Nanobody variants against the transcriptional regulator MgsR

The target was MgsR, a transcriptional regulator from Gammaproteobacteria, and the sequence used may represent only one domain of it. The site was a surface of helices and loops rich in lysine and arginine.

Target sequence: MTAILYGIKNCDTVKKARRFLENNNINYQFHDFRQEGISTQLITGWCQLTSWENLLNKRSRTYRELADSIKNNINETSIIQLVCEQPTLIKRPVLSYQGQLYIGYSDKEYQEIFSHA

Starting nanobody sequence: EVQLVESGGGLVQPGGSLRLSCAASGFDFDIYMMSWVRQAPGKGLEWVATISSMGDEIDYVDSVKGRFTISRDNAKKSLYLQMNSLRAEDTAVYYCAKINSDTSEILSRGQGTLVTVSS

Computed backbone of the complex, before any changes:
């Protein structure tokens, strides 16, 4: 299966992930949230593979600027609309590979993912 | 170790110009978004400008738009701020900052360079 890496092209963790994939000659497609957007179908599918809480980037400026009433009432349904409107609410990068979803970047985790492929 | 070293500050009259430089070492400069932030006497930190890792996205605080230009040279691991039409309110210590693009937090900054705009 072809790897798909999701994120924002100028994000530091996304650039680290892309550098890893390219240096290791791993064929992948890149999906830029700002250029191609995020569909409700994509997010709904991700919520079947991991919890919506795991997708949410509570450390982002976008999250910190949300009204407290919104923050306190986020659920599986409301997060789909929030993320489609403000993709920076999602942790980045997101790697879809071999039917699994990997959130964030670390050298160690990517070495493990691709050493057993 | 991460090092950011600012230079180019000094005393200048209103309407004058200065060019600030920041030399970076100890990290992959071309991966990170960079900012200039400043601190006027007795005030908190104020964000001035941000430039994306590849230089293709740039933003400024409204008070400096049209007067300041941020730029970077990834081959020389350097960040710059060209400051024109300086005003007294631009007087501050200017810091070069490495930014987490996800959280917008300052990951590192230098010791700063003083810019004084005074007649």
């Amino acid at each position: 299966m072809t790897a798909i890496l999701y994120g924002i092209k100028n994000c530091d963790t996304v650039k680290k992930a892309r550098r890893f994939l390219e240096n290791n000659n791993i064929n992948y497609q890149f999906h830029d949230f700002r250029q191609e957007g995020i569909s409700t179908q994509l997010i709904t599918g991700w919520c079947q593979l991991t919890s919506w809480e795991n997708l949410l980037n509570k450390r982002s400026r976008t999250y910190r600027e949300l009204a407290d009433s919104i923050k306190n009432n986020i659920n599986e349904t409301s997060i789909i609309q929030l993320v489609c409107e403000q993709p920076t609410l999602i942790k980045r990068p997101v790697l879809s590979y071999q039917g699994q979803l990997y959130i964030g970047y670390s050298d160690k985790e990517y070495q493990e993912i691709f050493s057993h492929a | 170790e991460v090092q950011l070293v600012e230079s180019g500050g000094g005393l200048v009259q209103p309407g004058g110009s200065l060019r600030l430089s920041c030399a970076a070492s100890g990290f992959d400069f071309d991966i990170y978004m960079m900012s200039w932030v400043r601190q006027a006497p007795g005030k908190g930190l104020e964000w001035v400008a941000t430039i994306s890792s590849m230089g293709d996205e740039i933003d400024y605080v409204d008070s400096v738009k049209g007067r300041f230009t941020i730029s970077r040279d990834n081959a020389k691991k350097s960040l710059y701020l060209q400051m024109n039409s300086l005003r007294a309110e631009d007087t501050a210590v200017y810091y070069c900052a490495k930014i987490n693009s996800d959280t917008s937090e300052i990951l590192s900054r230098g010791q700063g360079t003083l810019v004084t705009v005074s007649s």

All structures and effects were predicted by computer, with nothing measured in a laboratory. The binder was a 119-residue nanobody, numbered sequentially along its chain rather than by an antibody scheme. Its CDR1 loop faced the target helix carrying D12, K15, K16 and R19. CDR2 lay near target N10 and R34, while CDR3 reached target D12, N57, R59, R64 and R92. Each round compared a variant with the parent sequence, meaning the best design up to that point.

Round 1 made the substitution E57K in CDR2, where the glutamate formed a salt bridge with target R34. Predicted affinity decreased sharply, and the variant could not be placed reliably on the target. Reversing the charge probably turned an attraction to the arginine into a repulsion.

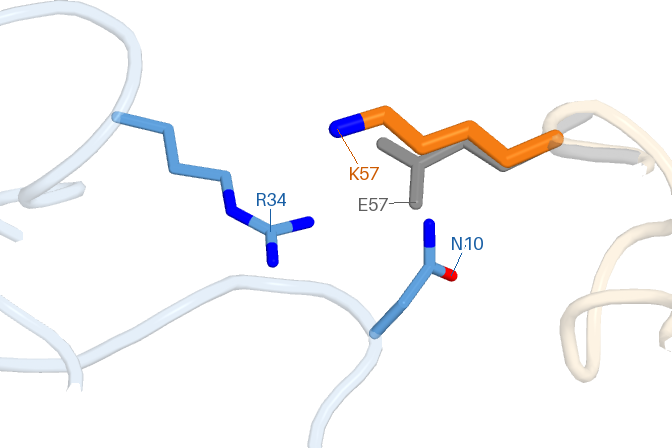
E57K is overlaid on the parent pose near target N10 and R34, with the old side chain gray, the new one orange and target residues blue. The close-ups each come from a single predicted structure, whose polar contacts are dashed; the text counts only contacts that most of the models share.

Round 2 introduced D30Y in CDR1. The aspartate had a salt bridge to target R19 and a hydrogen bond from its backbone to target K15. The result was a large decrease in predicted affinity, with no dependable model of the complex. Tyrosine offers no negative charge to the arginine, and its ring may also have been too bulky.

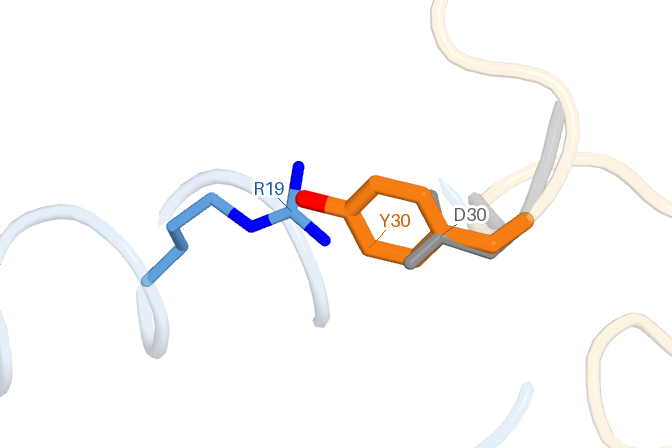
D30Y is shown on the parent pose beside target R19.

Round 3 combined Y32D in CDR1 with S52D in CDR2. The tyrosine rested against target D12 and hydrogen-bonded to K16, while the serine lay against target N10. Predicted affinity fell steeply, leaving the binding geometry uncertain. An acid in place of the ring may have repelled target D12, although either substitution could have been responsible.

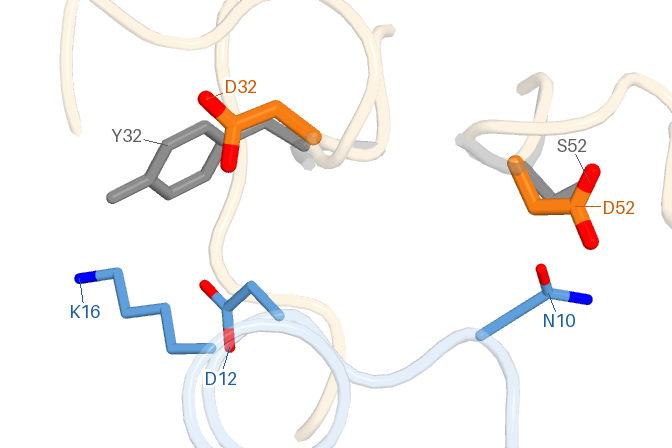
Y32D and S52D are overlaid on the parent pose with target N10, D12 and K16.

Round 4 tested M54D in CDR2, replacing a methionine that only grazed target N10 and K15. Predicted affinity increased, and the variant became the parent sequence. The new aspartate formed a salt bridge with target K15. The gain plausibly came from exchanging a little-used hydrophobic side chain for one that complemented a nearby charge.

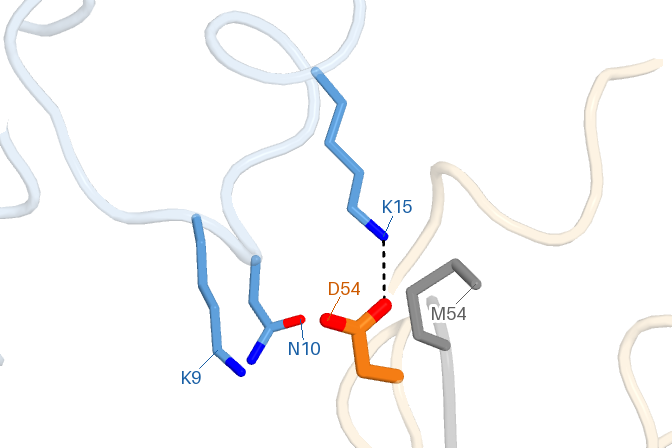
M54D is shown with target K9, N10 and K15.

Round 5 paired D102N with T103Y in CDR3. The aspartate formed a salt bridge with target R92, hydrogen-bonded to N57, touched S60 and shared a backbone hydrogen bond with R61. The threonine lay against target R59, and its backbone hydrogen-bonded to R64. Together the substitutions greatly decreased predicted affinity, and no convincing arrangement emerged. Both the lost charge and the added bulk were possible causes.

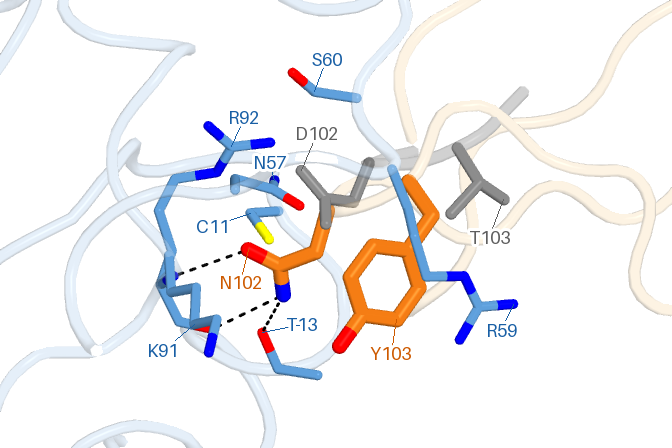
D102N and T103Y appear among target residues including N57, R59, S60 and R92.

Round 6 made S104R in CDR3, where the serine had only marginal contact with target R61. An increase in predicted affinity followed, and the substitution was carried forward with M54D. The new arginine lay against target R61 despite their like charges. Arginines can stack their flat guanidinium groups, so the added contact may have outweighed the repulsion.

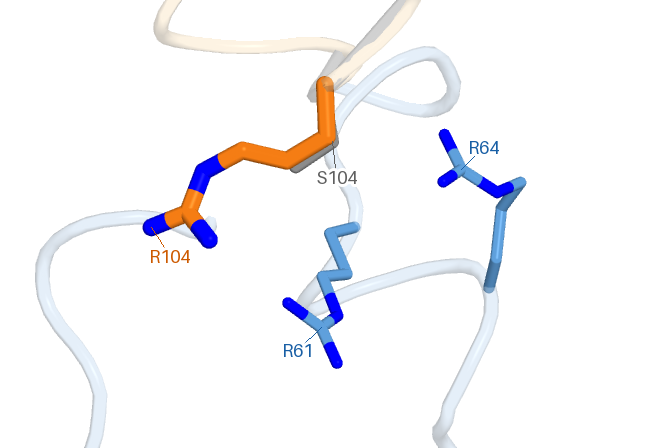
S104R is shown beside target R61 and R64.

In round 7, D28E lengthened a CDR1 acid that formed a salt bridge with target R19. Predicted affinity was essentially unchanged, so the parent sequence was retained. Glutamate made the same salt bridge, suggesting that this position could accommodate an acid of either length.

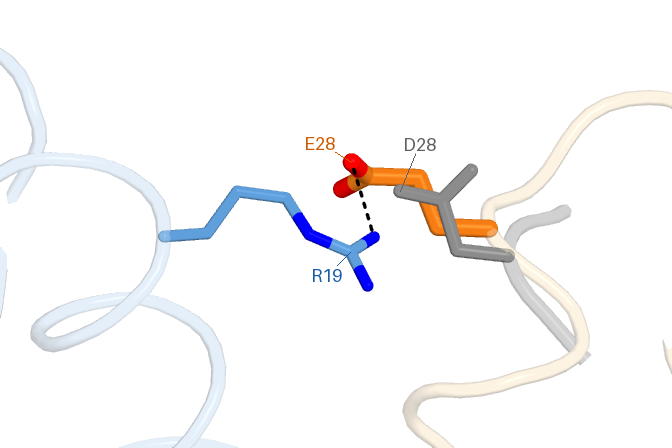
D28E is shown with target R19.

Round 8 combined D30Y with I31E. Binder D30 engaged target K15 and R19, and the adjacent isoleucine nestled against target D12, K15, K16 and R19. Predicted affinity dropped far below that of the parent sequence, and the new contacts could not be trusted. Because D30Y had already caused a large decrease alone, the round revealed little about I31E.

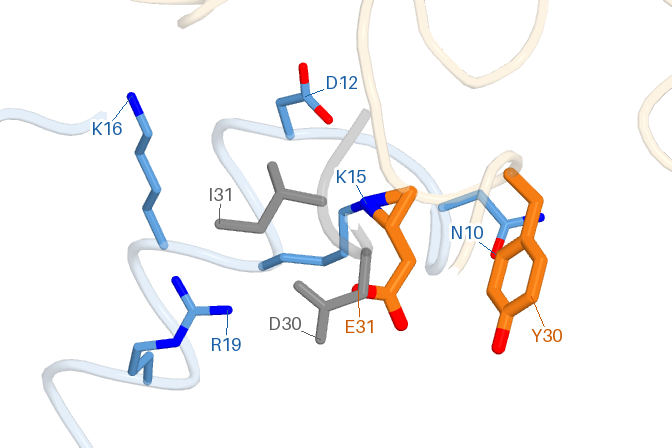
D30Y and I31E are shown near target D12, K15, K16 and R19.

Round 9 tested D102E, altering the CDR3 aspartate that contacted target N57, S60, R61 and R92. There was no appreciable change in predicted affinity, and the substitution was not kept. Glutamate preserved the bonds to target N57, R61 and R92 and rested against C11 and R92. It no longer touched target S60, however, and binder I31 lost contact with target D12 and R19. The gains and losses may have roughly cancelled.

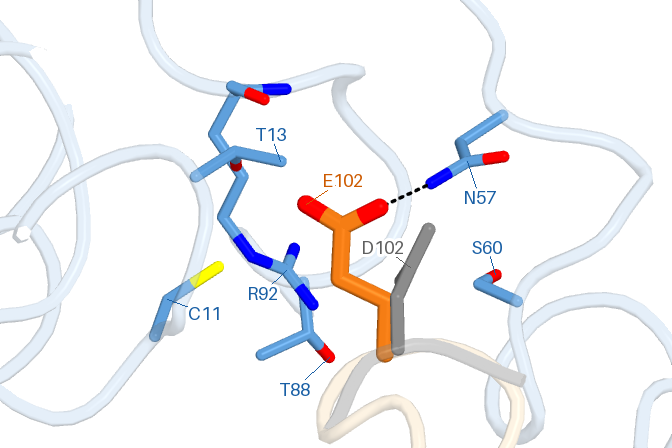
D102E appears among target residues including C11, N57, S60 and R92.

Round 10 introduced S53R in CDR2, where the serine hydrogen-bonded to target N10 and K15. This greatly decreased predicted affinity and left no well-defined complex. A long, positive side chain probably fitted poorly in a space occupied by serine, particularly next to a target lysine.

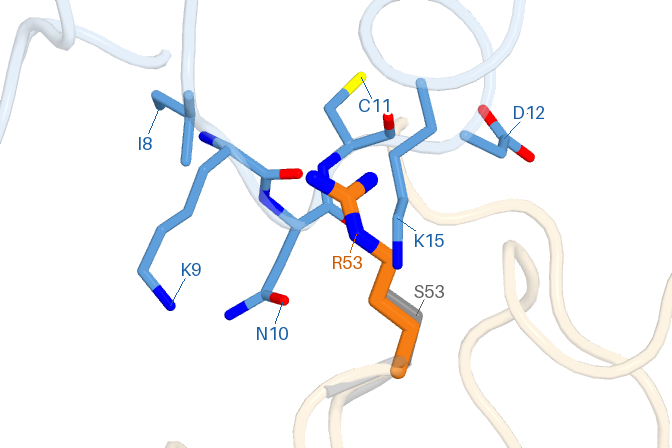
S53R is overlaid on the parent pose near target K9, N10, D12 and K15.

Round 11 combined S53N with the CDR3 substitution N100K. The serine had its hydrogen bonds to target N10 and K15, whereas binder N100 only brushed target D12. Predicted affinity increased, and both substitutions entered the parent sequence. Binder N53 lay against target N10 and hydrogen-bonded to its backbone, while binder K100 had only slight contact with target D12 and T13.

Elsewhere, the backbone of binder S101 gained a hydrogen bond to target D12. Binder D54 lost its salt bridge to target K15, binder D56 its hydrogen bond to target N10, and binder D102 its contact with target S60. The new hydrogen bonds may have seated the loops better, but the mixed changes did not clearly explain the gain, and neither substitution could be credited separately.

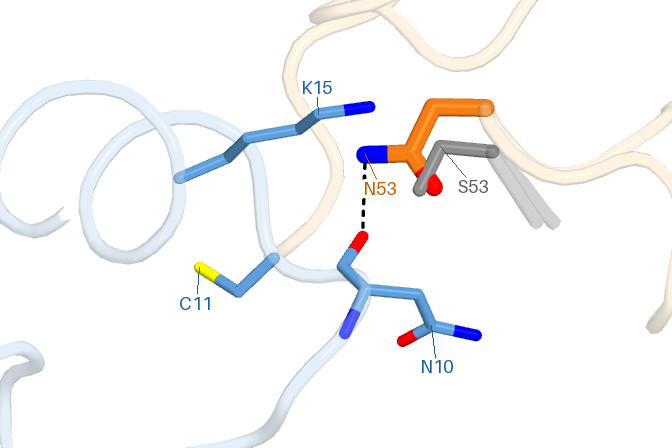
S53N is shown with target N10, C11 and K15.

Round 12 paired D54Y with D102E. Binder D54 now only skimmed target N10, while binder D102 hydrogen-bonded to target N57 and, backbone to backbone, to R61. Predicted affinity decreased steeply, with no reliable placement of the nanobody. The earlier tolerance of D102E cast suspicion on the bulky tyrosine, but the parent sequence had since changed, so the cause remained uncertain.

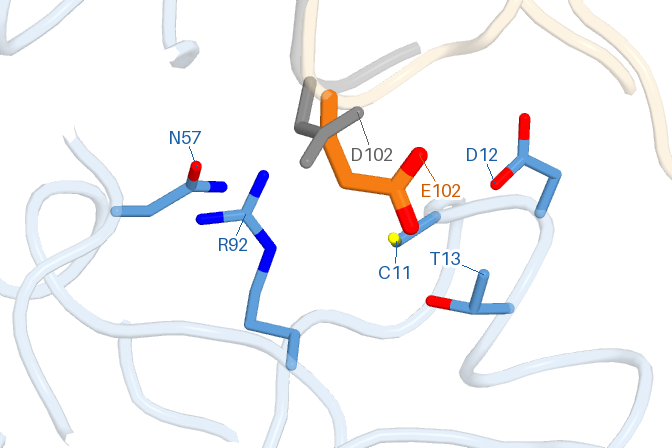
D102E is overlaid on the parent pose near target C11, N57 and R92.

Round 13 made D30Y together with I31N, replacing the acid paired with target R19 and the isoleucine lying along the same helix. A large decrease in predicted affinity resulted, and the interface could not be modelled with confidence. D30Y could account for this by itself, so any cost of making position 31 polar was hidden.

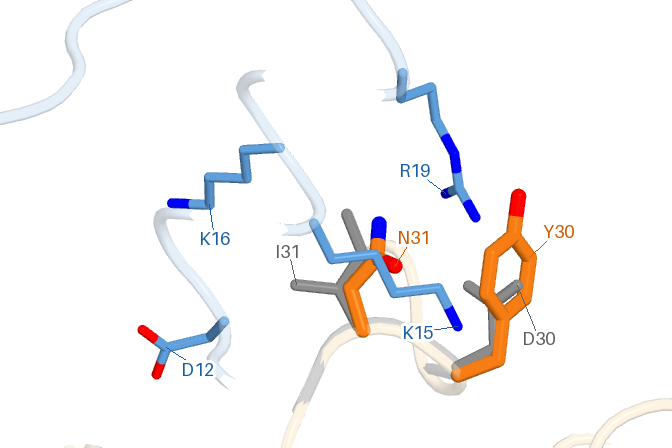
D30Y and I31N are shown on the parent pose with target D12, K15, K16 and R19.

Round 14 combined D30E and E57P, at positions that formed salt bridges with target R19 and R34, respectively. Predicted affinity fell sharply, and no trustworthy pose was obtained. Proline removed a charge and may have distorted the CDR2 backbone, while the longer acid may have fitted CDR1 poorly. These effects could not be separated.

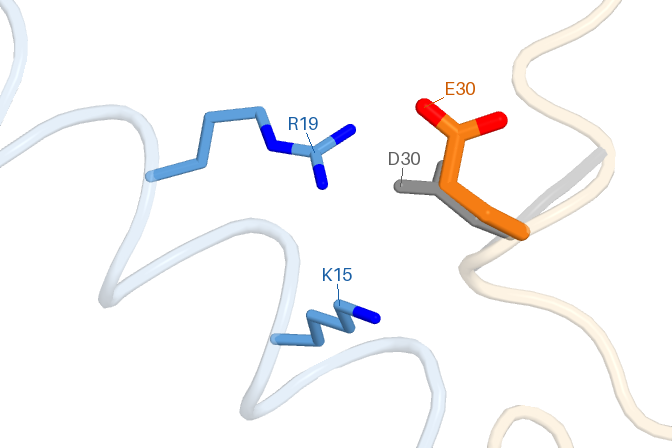
D30E is overlaid on the parent pose beside target K15 and R19.

In round 15, D102G removed the side chain of the CDR3 residue that hydrogen-bonded to target N57 and, through its backbone, to R61. The decrease in predicted affinity was large, and the bound arrangement was unclear. Glycine probably cost both the bond to target N57 and a negative charge near R92, while making the loop more flexible.

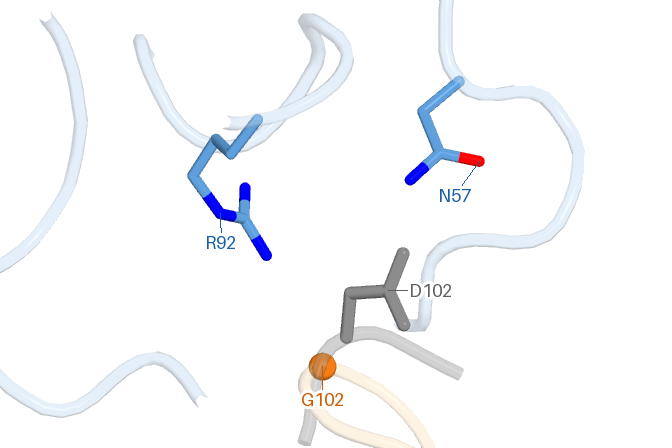
D102G is shown on the parent pose with target N57 and R92.

Round 16 paired I31Q with S52T. The isoleucine sat against target D12, K15, K16 and R19, whereas the serine by now scarcely reached target N10. Predicted affinity decreased greatly, without a credible model of the new contacts. Glutamine may have matched the nonpolar stems of the target side chains less well, though crowding by the extra methyl group of threonine was also possible.

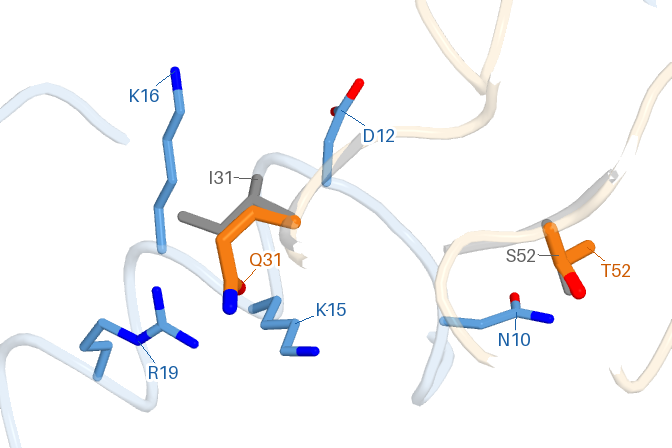
I31Q and S52T are overlaid on the parent pose with target N10, D12, K15, K16 and R19.

Round 17 tested D30H at the aspartate that engaged target K15 and R19. Predicted affinity dropped steeply, and the position of the nanobody was poorly defined. Histidine, like tyrosine, replaced a small acid with a ring lacking negative charge, which suggested that charge, compact size or both mattered here.

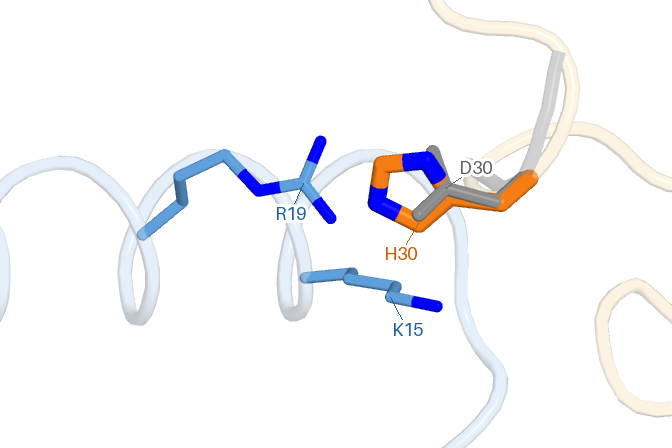
D30H is shown on the parent pose beside target K15 and R19.

The best design was therefore the variant from round 11, carrying S53N, M54D, N100K and S104R. Its predicted affinity was far higher than that of the starting sequence, although its interface was modelled with only moderate confidence.

Final nanobody sequence: EVQLVESGGGLVQPGGSLRLSCAASGFDFDIYMMSWVRQAPGKGLEWVATISNDGDEIDYVDSVKGRFTISRDNAKKSLYLQMNSLRAEDTAVYYCAKIKSDTREILSRGQGTLVTVSS

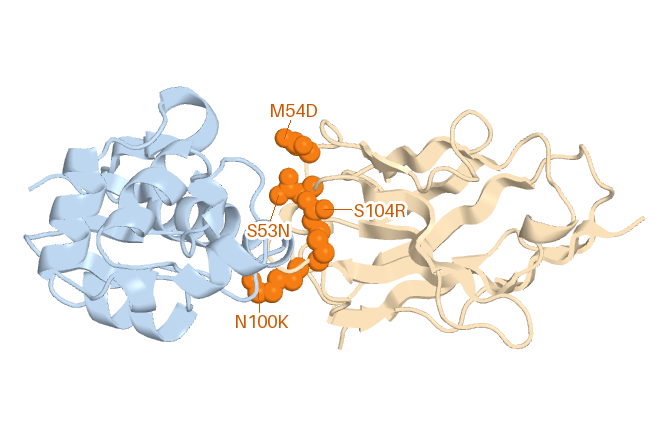
The whole final complex is shown with the target pale blue, the binder pale orange and the side chains that differ from the start as orange spheres.

Overall, the predictions favored a binder with acids placed opposite particular basic residues of the target. The clearest evidence was for binder D30 facing target R19, binder E57 facing target R34, and an acid at binder position 102 near target N57 and R92. Aspartate and glutamate served about equally at positions 28 and 102 when exchanged singly. Binder I31 and Y32 covered the target helix, binder S101 bonded to target D12, and binder T103 and E105 met target R59, although none of these was varied alone.

The predictions also favored aspartate over methionine at binder position 54, arginine over serine at 104, and N53 together with K100. Net charge alone was thus a poor guide, since an added arginine helped beside target R61 while the acidic pair Y32D and S52D did harm. The changes to avoid, on these predictions, were a ring at binder position 30, lysine at 57, arginine at 53 and glycine at 102, along with, less certainly, polar replacements for I31.